# Mutating a minibinder against a Porphyromonas DUF4286 domain-containing protein

Target sequence: MVLYNITWVTEAAVEETLIDYLRSTFIPSVVSDGSMHSPALHRIEKGAQEEGVSLALHFFADQLTDIDEYWCGPGAKHIATLIGKFGNRVMGFATMMRRIEL

Starting minibinder: MDKIFSQLIDAIFKQLFPDDESAEELLRKLEEIKAEIDEALASGAEEEIREALAAGGIPVPVFAFGRDYREQLEAFREFLTRAIEEVRRRQ

Computed backbone of the complex, before any changes:
Amino acid sequence: MVLYNITWVTEAAVEETLIDYLRSTFIPSVVSDGSMHSPALHRIEKGAQEEGVSLALHFFADQLTDIDEYWCGPGAKHIATLIGKFGNRVMGFATMMRRIEL
Amino acid sequence: MDKIFSQLIDAIFKQLFPDDESAEELLRKLEEIKAEIDEALASGAEEEIREALAAGGIPVPVFAFGRDYREQLEAFREFLTRAIEEVRRRQ
């Protein structure tokens, strides 16, 4: 099982709008495509003097190739739509992690 | 360099190097990753290096996402070039 995490960075004024878009549009669209599941969204806590907001949005998939195929295909379209709406006020990076059984 | 790009760089560096605060060591690691990508692009080993980076948990920016492994590696190389420049600028 592989985790796909997108860390979104934005400014505080945009955070609520971004979370609303992720909850109402981005996450449902990704899940309904069928190869990503079990979404979770977290705010990454920062020190008091640090500016901006970082959000961690993750999904699970069965295999690494499922992640590559999805995010090079249908997933890329959803990301492009999000970037088109927020412009340079939102950026992100993806990290892929293999689950270690405990 | 805009404010959000700097935040992106900071977030990526905290994830990759949580205990590493030396600019020299950070530059060395970034240049090593970039050199591996350059070698893979030159030798046609794009899929293998892309999968190795994913297995190692190396962050990949989503705003420059390509449609195949070679395009993804080329976008990542460009990101690394900009990141190296930013680390040098901060010194």

The structures and effects described here are computational predictions, and none has been checked by experiment.

## p.Ile4Met/p.Val60Ile/p.Phe65Tyr

What do three conservative swaps do? Predicted affinity is essentially unchanged, so the starting design remains the current lead. Binder Met4 adds contact with target Val9, and binder Tyr65 hydrogen-bonds to target Tyr4, but binder Phe5 loses target Met91. Binder position 60 keeps its backbone hydrogen bond to target Ala94.

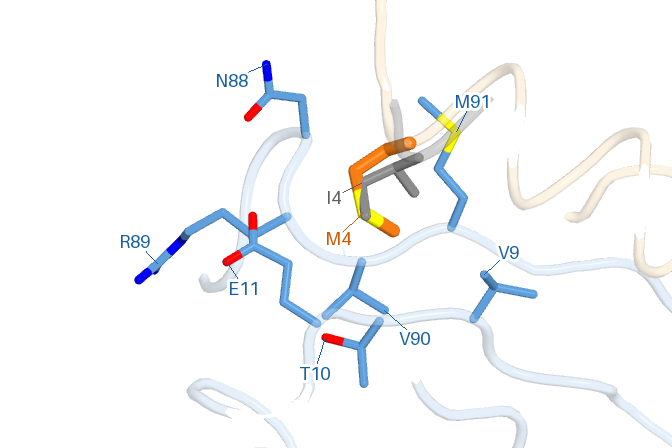
The p.Ile4Met site near target Val9, Thr10, Arg89 and Met91, with the old side chain gray, the new one orange and target residues blue. Here and below, any dashes link polar atoms that lie close in one sampled model; the text goes by what most predictions agree on, which may be fewer bonds.

## p.Lys3Leu/p.Gln15Met/p.Arg67Leu

How do three hydrophobic replacements for polar residues fare? The calculation disfavors them and yields no reliable binding arrangement. In the current lead, binder Gln15 rests on target Phe93 and hydrogen-bonds to Thr95. Methionine is poorly suited to that bond, which may contribute.

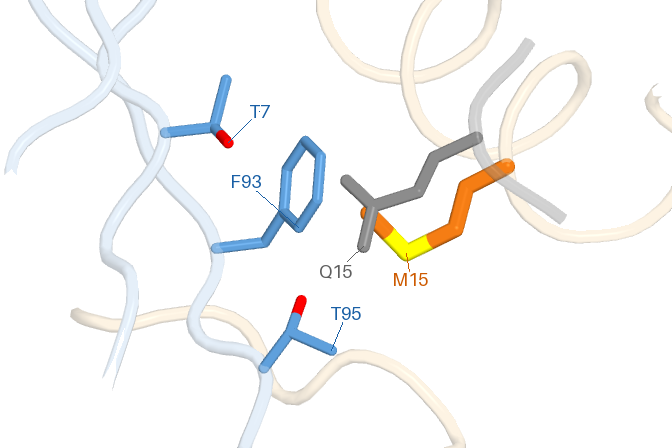
The p.Gln15Met site with target Thr7, Phe93 and Thr95.

## p.Gln7Leu/p.Ala11Arg/p.Lys14Arg/p.Tyr69Leu

What follows from remodeling helix 1 along with position 69? Predicted affinity is higher, and this variant becomes the current lead.

Binder Ala11 touches only target Phe93, whereas Arg11 also reaches Thr7, Val9 and Ile44, hydrogen-bonds to Ser54 and forms a salt bridge with Glu50. Arginine plausibly suits this mixed surface because it has a long nonpolar stem and a charged tip. Binder Leu7 extends from target Val9 to Glu51 and Gly52, and binder Arg14 preserves the salt bridge to Glu50. Binder Leu69 gives up tyrosine's hydrogen bond to target Asp68.

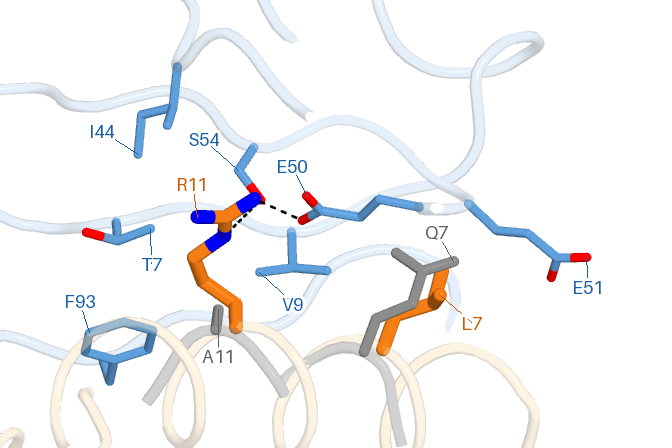
The p.Ala11Arg and p.Gln7Leu sites among target Val9, Ile44, Glu50, Glu51, Ser54 and Phe93.

## p.Arg11Ile/p.Glu51Gln

Can isoleucine stand in at position 11 while position 51 turns neutral? The predicted effect is negative, and the variant is dropped. Binder Ile11 retains target Ile44 and Phe93 but loses Thr7, Val9 and the polar bonds to Glu50 and Ser54. Binder position 51 has no consistent target contact either way, so losing arginine is the likelier cause.

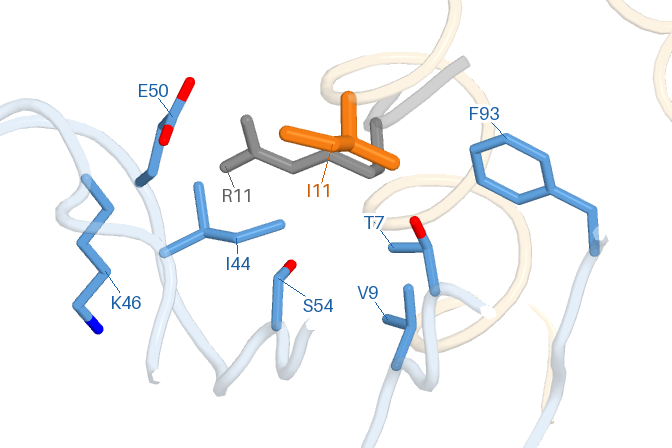
The p.Arg11Ile site with target Ile44, Glu50, Ser54 and Phe93.

## p.Leu7Glu/p.Arg50Ile/p.Gly66Leu/p.Asp68Tyr

What happens when charges change in helix 1, helix 3 and a loop? Predicted affinity is much lower, with no dependable placement of the binder. Binder Glu7 would put a negative charge beside target Glu51, and binder Ile50 cannot keep arginine's salt bridge to target Asp68. Either could hurt, as could the loop mutations.

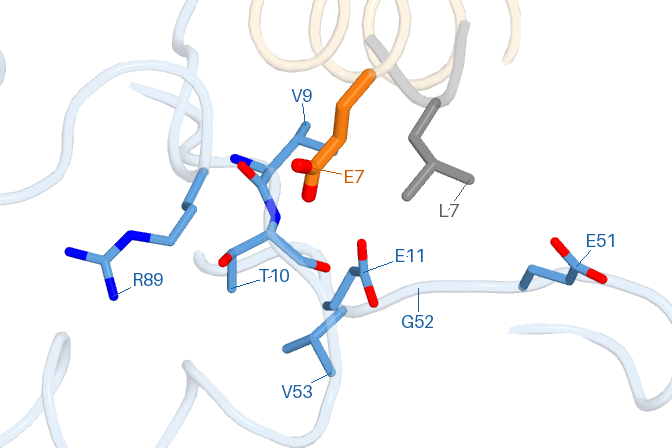
The p.Leu7Glu site near target Val9, Glu51 and Gly52, with the variant overlaid on the earlier design's pose.

## p.Lys3Val/p.Leu7Gln/p.Arg14Phe

How does helix 1 fare with less positive charge and its original glutamine? This variant is disfavored by the calculation. Binder Gln7 hydrogen-bonds to target Ser54 and the Gly52 backbone. However, binder Phe14 loses the salt bridge to target Glu50, and binder position 3 shifts from target Glu11 to Glu51. The new hydrogen bonds apparently do not compensate for the other changes.

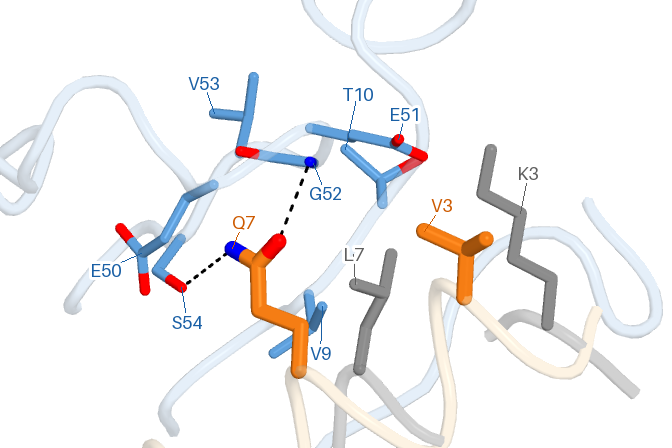
The p.Leu7Gln and p.Lys3Val sites with target Val9, Glu50, Glu51, Gly52 and Ser54.

## p.Pro61Val/p.Gly66Ala

What comes of replacing the loop's proline and glycine? Predicted affinity is lower. Binder Val61 gains target Ala94, and binder Phe63 gains target Ile6, Trp8 and Ile79. Yet the hydrogen bonds from binder Val60 to target Ala94 and from binder Gln15 to target Thr95 disappear. Proline and glycine hardly contact the target, so they may matter mainly for loop shape.

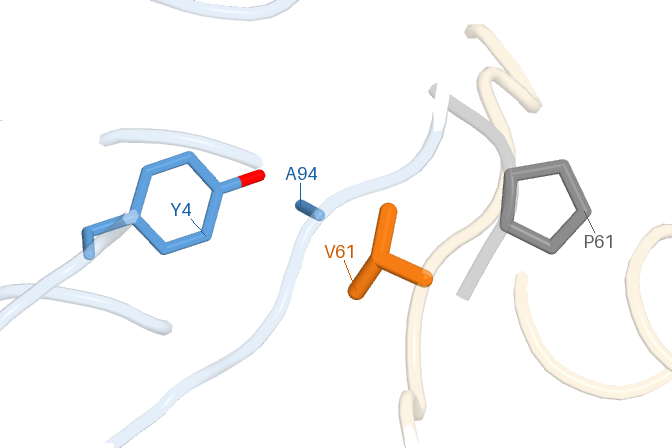
The p.Pro61Val site with target Tyr4 and Ala94, with the old binder overlaid on the new pose.

## p.Asp2Met/p.Leu8Met/p.Gly66Ile

How are two methionines and a branched loop residue received? The calculation strongly disfavors them and leaves the complex uncertain. In the current lead, binder Leu8 covers target Met91, Gly92 and Phe93, where flexible methionine may fit less snugly. Isoleucine could also strain the binder's loop at position 66.

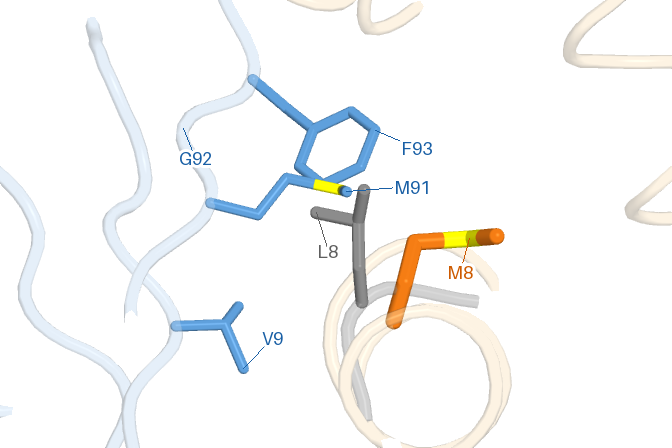
The p.Leu8Met site with target Val9, Met91, Gly92 and Phe93.

## p.Ile4Val/p.Leu7Phe/p.Glu51Ile/p.Ala54Glu

What about resizing helix 1 side chains and moving a charge along helix 3? The predicted effect is strongly negative, and no trustworthy pose emerges. Binder Val4 may be too short for the patch that isoleucine covers, including target Thr10, Arg89 and Met91. Binder Phe7 may crowd target Val9 and Gly52, though neither mutation is isolated.

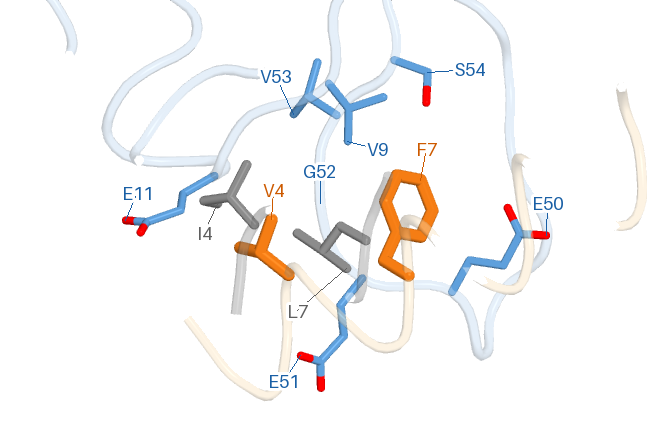
The p.Ile4Val and p.Leu7Phe sites with target Val9, Glu11, Glu51 and Gly52.

## p.Arg11Pro/p.Pro61Ala

What if helix 1 gains a proline and the loop loses one? Predicted affinity is far lower, and the binder's position becomes unclear. Binder Pro11 cannot reproduce arginine's bonds to target Glu50 and Ser54, and it probably distorts the helix. Binder Ala61 may also loosen the loop.

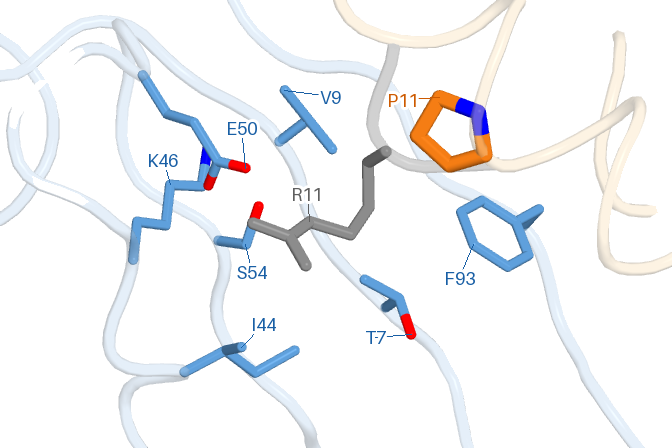
The p.Arg11Pro site with target Val9, Ile44, Glu50, Ser54 and Phe93.

## p.Lys3Arg/p.Ile37Val/p.Phe65Leu

How do three swaps within chemical families turn out? The calculation favors this variant, which becomes the current lead. Binder Lys3 simply lies against target Glu11, while Arg3 forms salt bridges with both Glu11 and Glu51, a plausible source of the gain. Binder Leu65 only grazes target Ile79, which phenylalanine contacts more firmly, and binder position 37 stays off the interface.

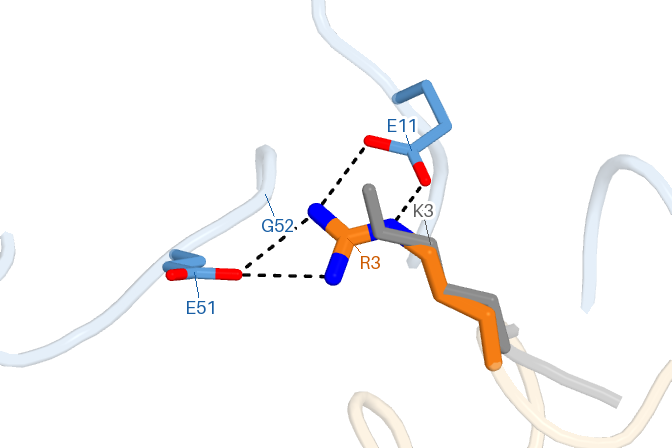
The p.Lys3Arg site with target Glu11, Glu51 and Gly52.

## p.Glu21Gly/p.Lys29Arg

Do mutations away from the interface register? The predicted effect is positive, and both are carried forward. Neither the binder's loop position 21 nor its helix 2 position 29 consistently touches the target, before or after, so contacts do not explain the result.

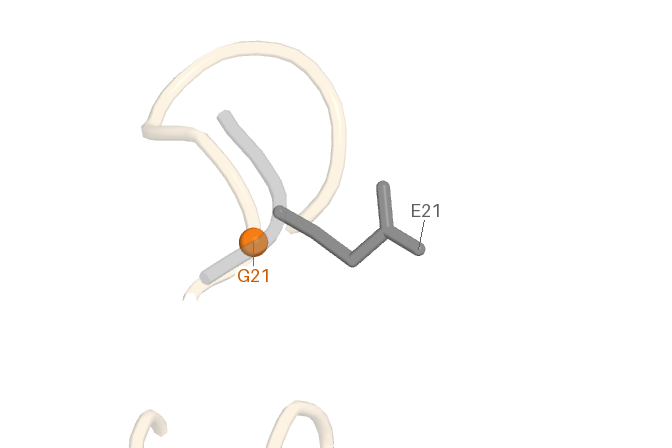
The p.Glu21Gly site, with no target residue close enough to be drawn.

## p.Leu7Met/p.Gln15Thr

What does a longer residue at 7 with a shorter one at 15 bring? Predicted affinity is lower, so the current lead stands. Binder Met7 keeps leucine's contacts and adds target Thr10. Binder Thr15 still touches target Phe93 but loses the hydrogen bond to Thr95, suggesting that glutamine's reach matters.

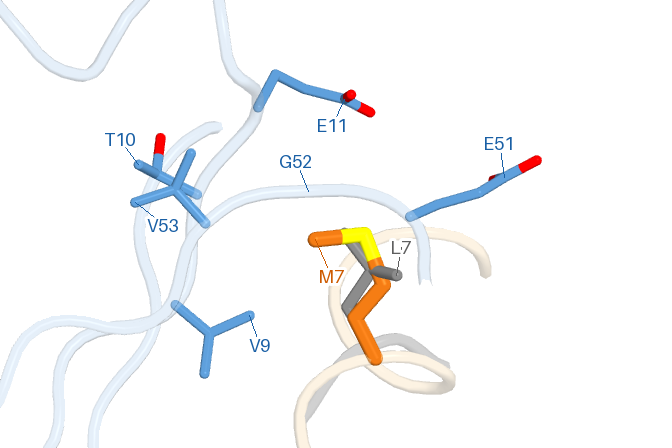
The p.Leu7Met site with target Val9, Thr10, Glu51 and Gly52.

## p.Asp2Asn/p.Phe5Val/p.Ile12Gln/p.Pro61Tyr

How does the design respond to changes around target Met91 and Phe93? The variant is heavily disfavored by the calculation, which finds no convincing arrangement. In the current lead, binder Phe5 meets target Met91 and binder Ile12 meets target Phe93. Smaller valine and polar glutamine likely weaken this hydrophobic cover, while binder Tyr61 may reshape the loop.

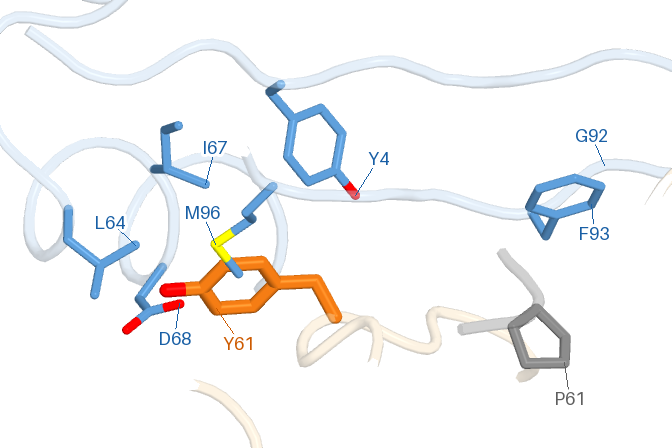
The p.Pro61Tyr site near target Tyr4, Phe93 and Met96, with the variant overlaid on the earlier design's pose.

## p.Ile4Thr/p.Phe5Asp/p.Arg14Leu

What if helix 1 becomes polar at 4 and 5 and nonpolar at 14? Predicted affinity is much lower. Binder Thr4 hydrogen-bonds to the target Asn88 backbone but loses Thr10 and Glu11, and binder Asp5 only brushes target Met91. Binder Leu14 touches target Glu50 without a salt bridge. The new residues seem poorly matched to these neighbors.

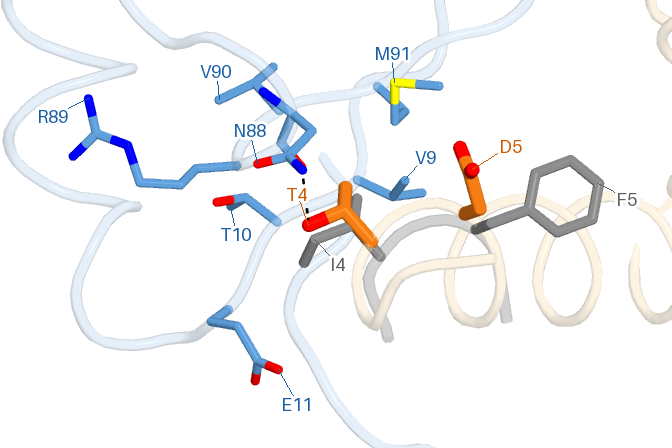
The p.Ile4Thr and p.Phe5Asp sites with target Thr10, Glu11, Asn88, Arg89 and Met91.

## p.Ala23Leu/p.Arg50Lys

What do a larger helix 2 residue and a different helix 3 base achieve? The predicted effect is positive, and both are kept. Binder Lys50 preserves the salt bridge to target Asp68, while binder Leu23, like alanine, stays off the interface. A backbone hydrogen bond appears between binder Arg67 and target Cys72. It may help, but cannot be assigned to either mutation.

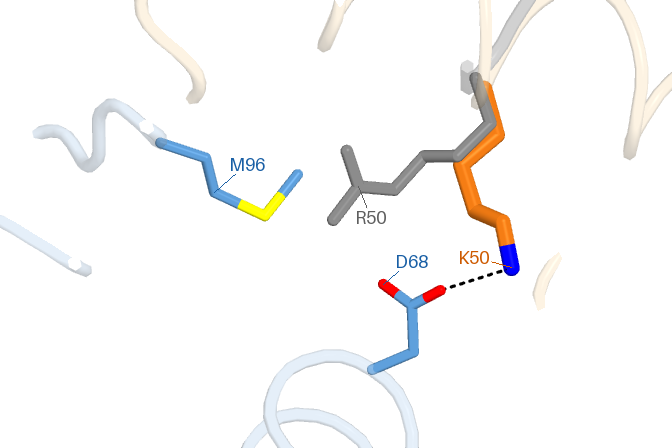
The p.Arg50Lys site with target Asp68 and Met96.

## What this target wants from a binder

That last variant is the best overall, with much higher predicted affinity than the starting design.

Final sequence: MDRIFSLLIDRIFRQLFPDDGSLEELLRRLEEIKAEVDEALASGAEEEIKEALAAGGIPVPVFALGRDLREQLEAFREFLTRAIEEVRRRQ

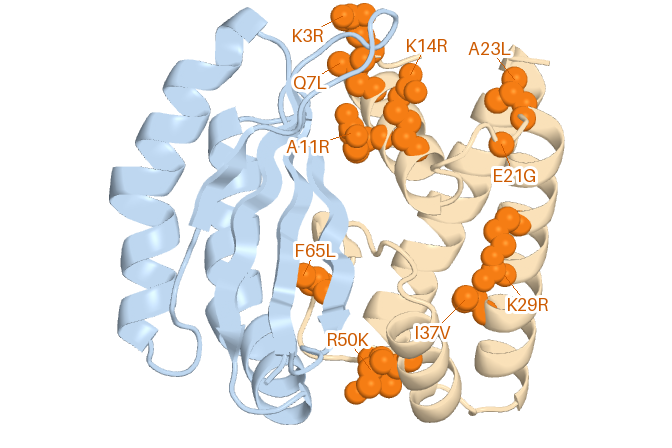
The final complex, with the target pale blue, the binder pale orange and side chains that differ from the start as orange spheres.

The predictions favor a hydrophobic face on binder helix 1, where Ile4, Phe5, Leu7, Leu8 and Ile12 cover the target surface around Val9, Met91 and Phe93. They also favor positive charges opposite the target's acidic residues: Arg3 for Glu11 and Glu51, Arg11 and Arg14 for Glu50, and Lys50 for Asp68. Binder Arg11 combines both kinds of contact, while binder Gln15 supplies a long polar side chain for target Thr95.

In the binder's loop, the predictions favor keeping the backbone hydrogen bonds from Val60 and Val62 to target Ala94 and Gly92, along with Pro61 and Gly66. They disfavor variants that remove the interface's positive charges, shrink the hydrophobic residues or make them polar, or put proline in helix 1. Because every variant combines mutations, these preferences for individual positions remain inferences.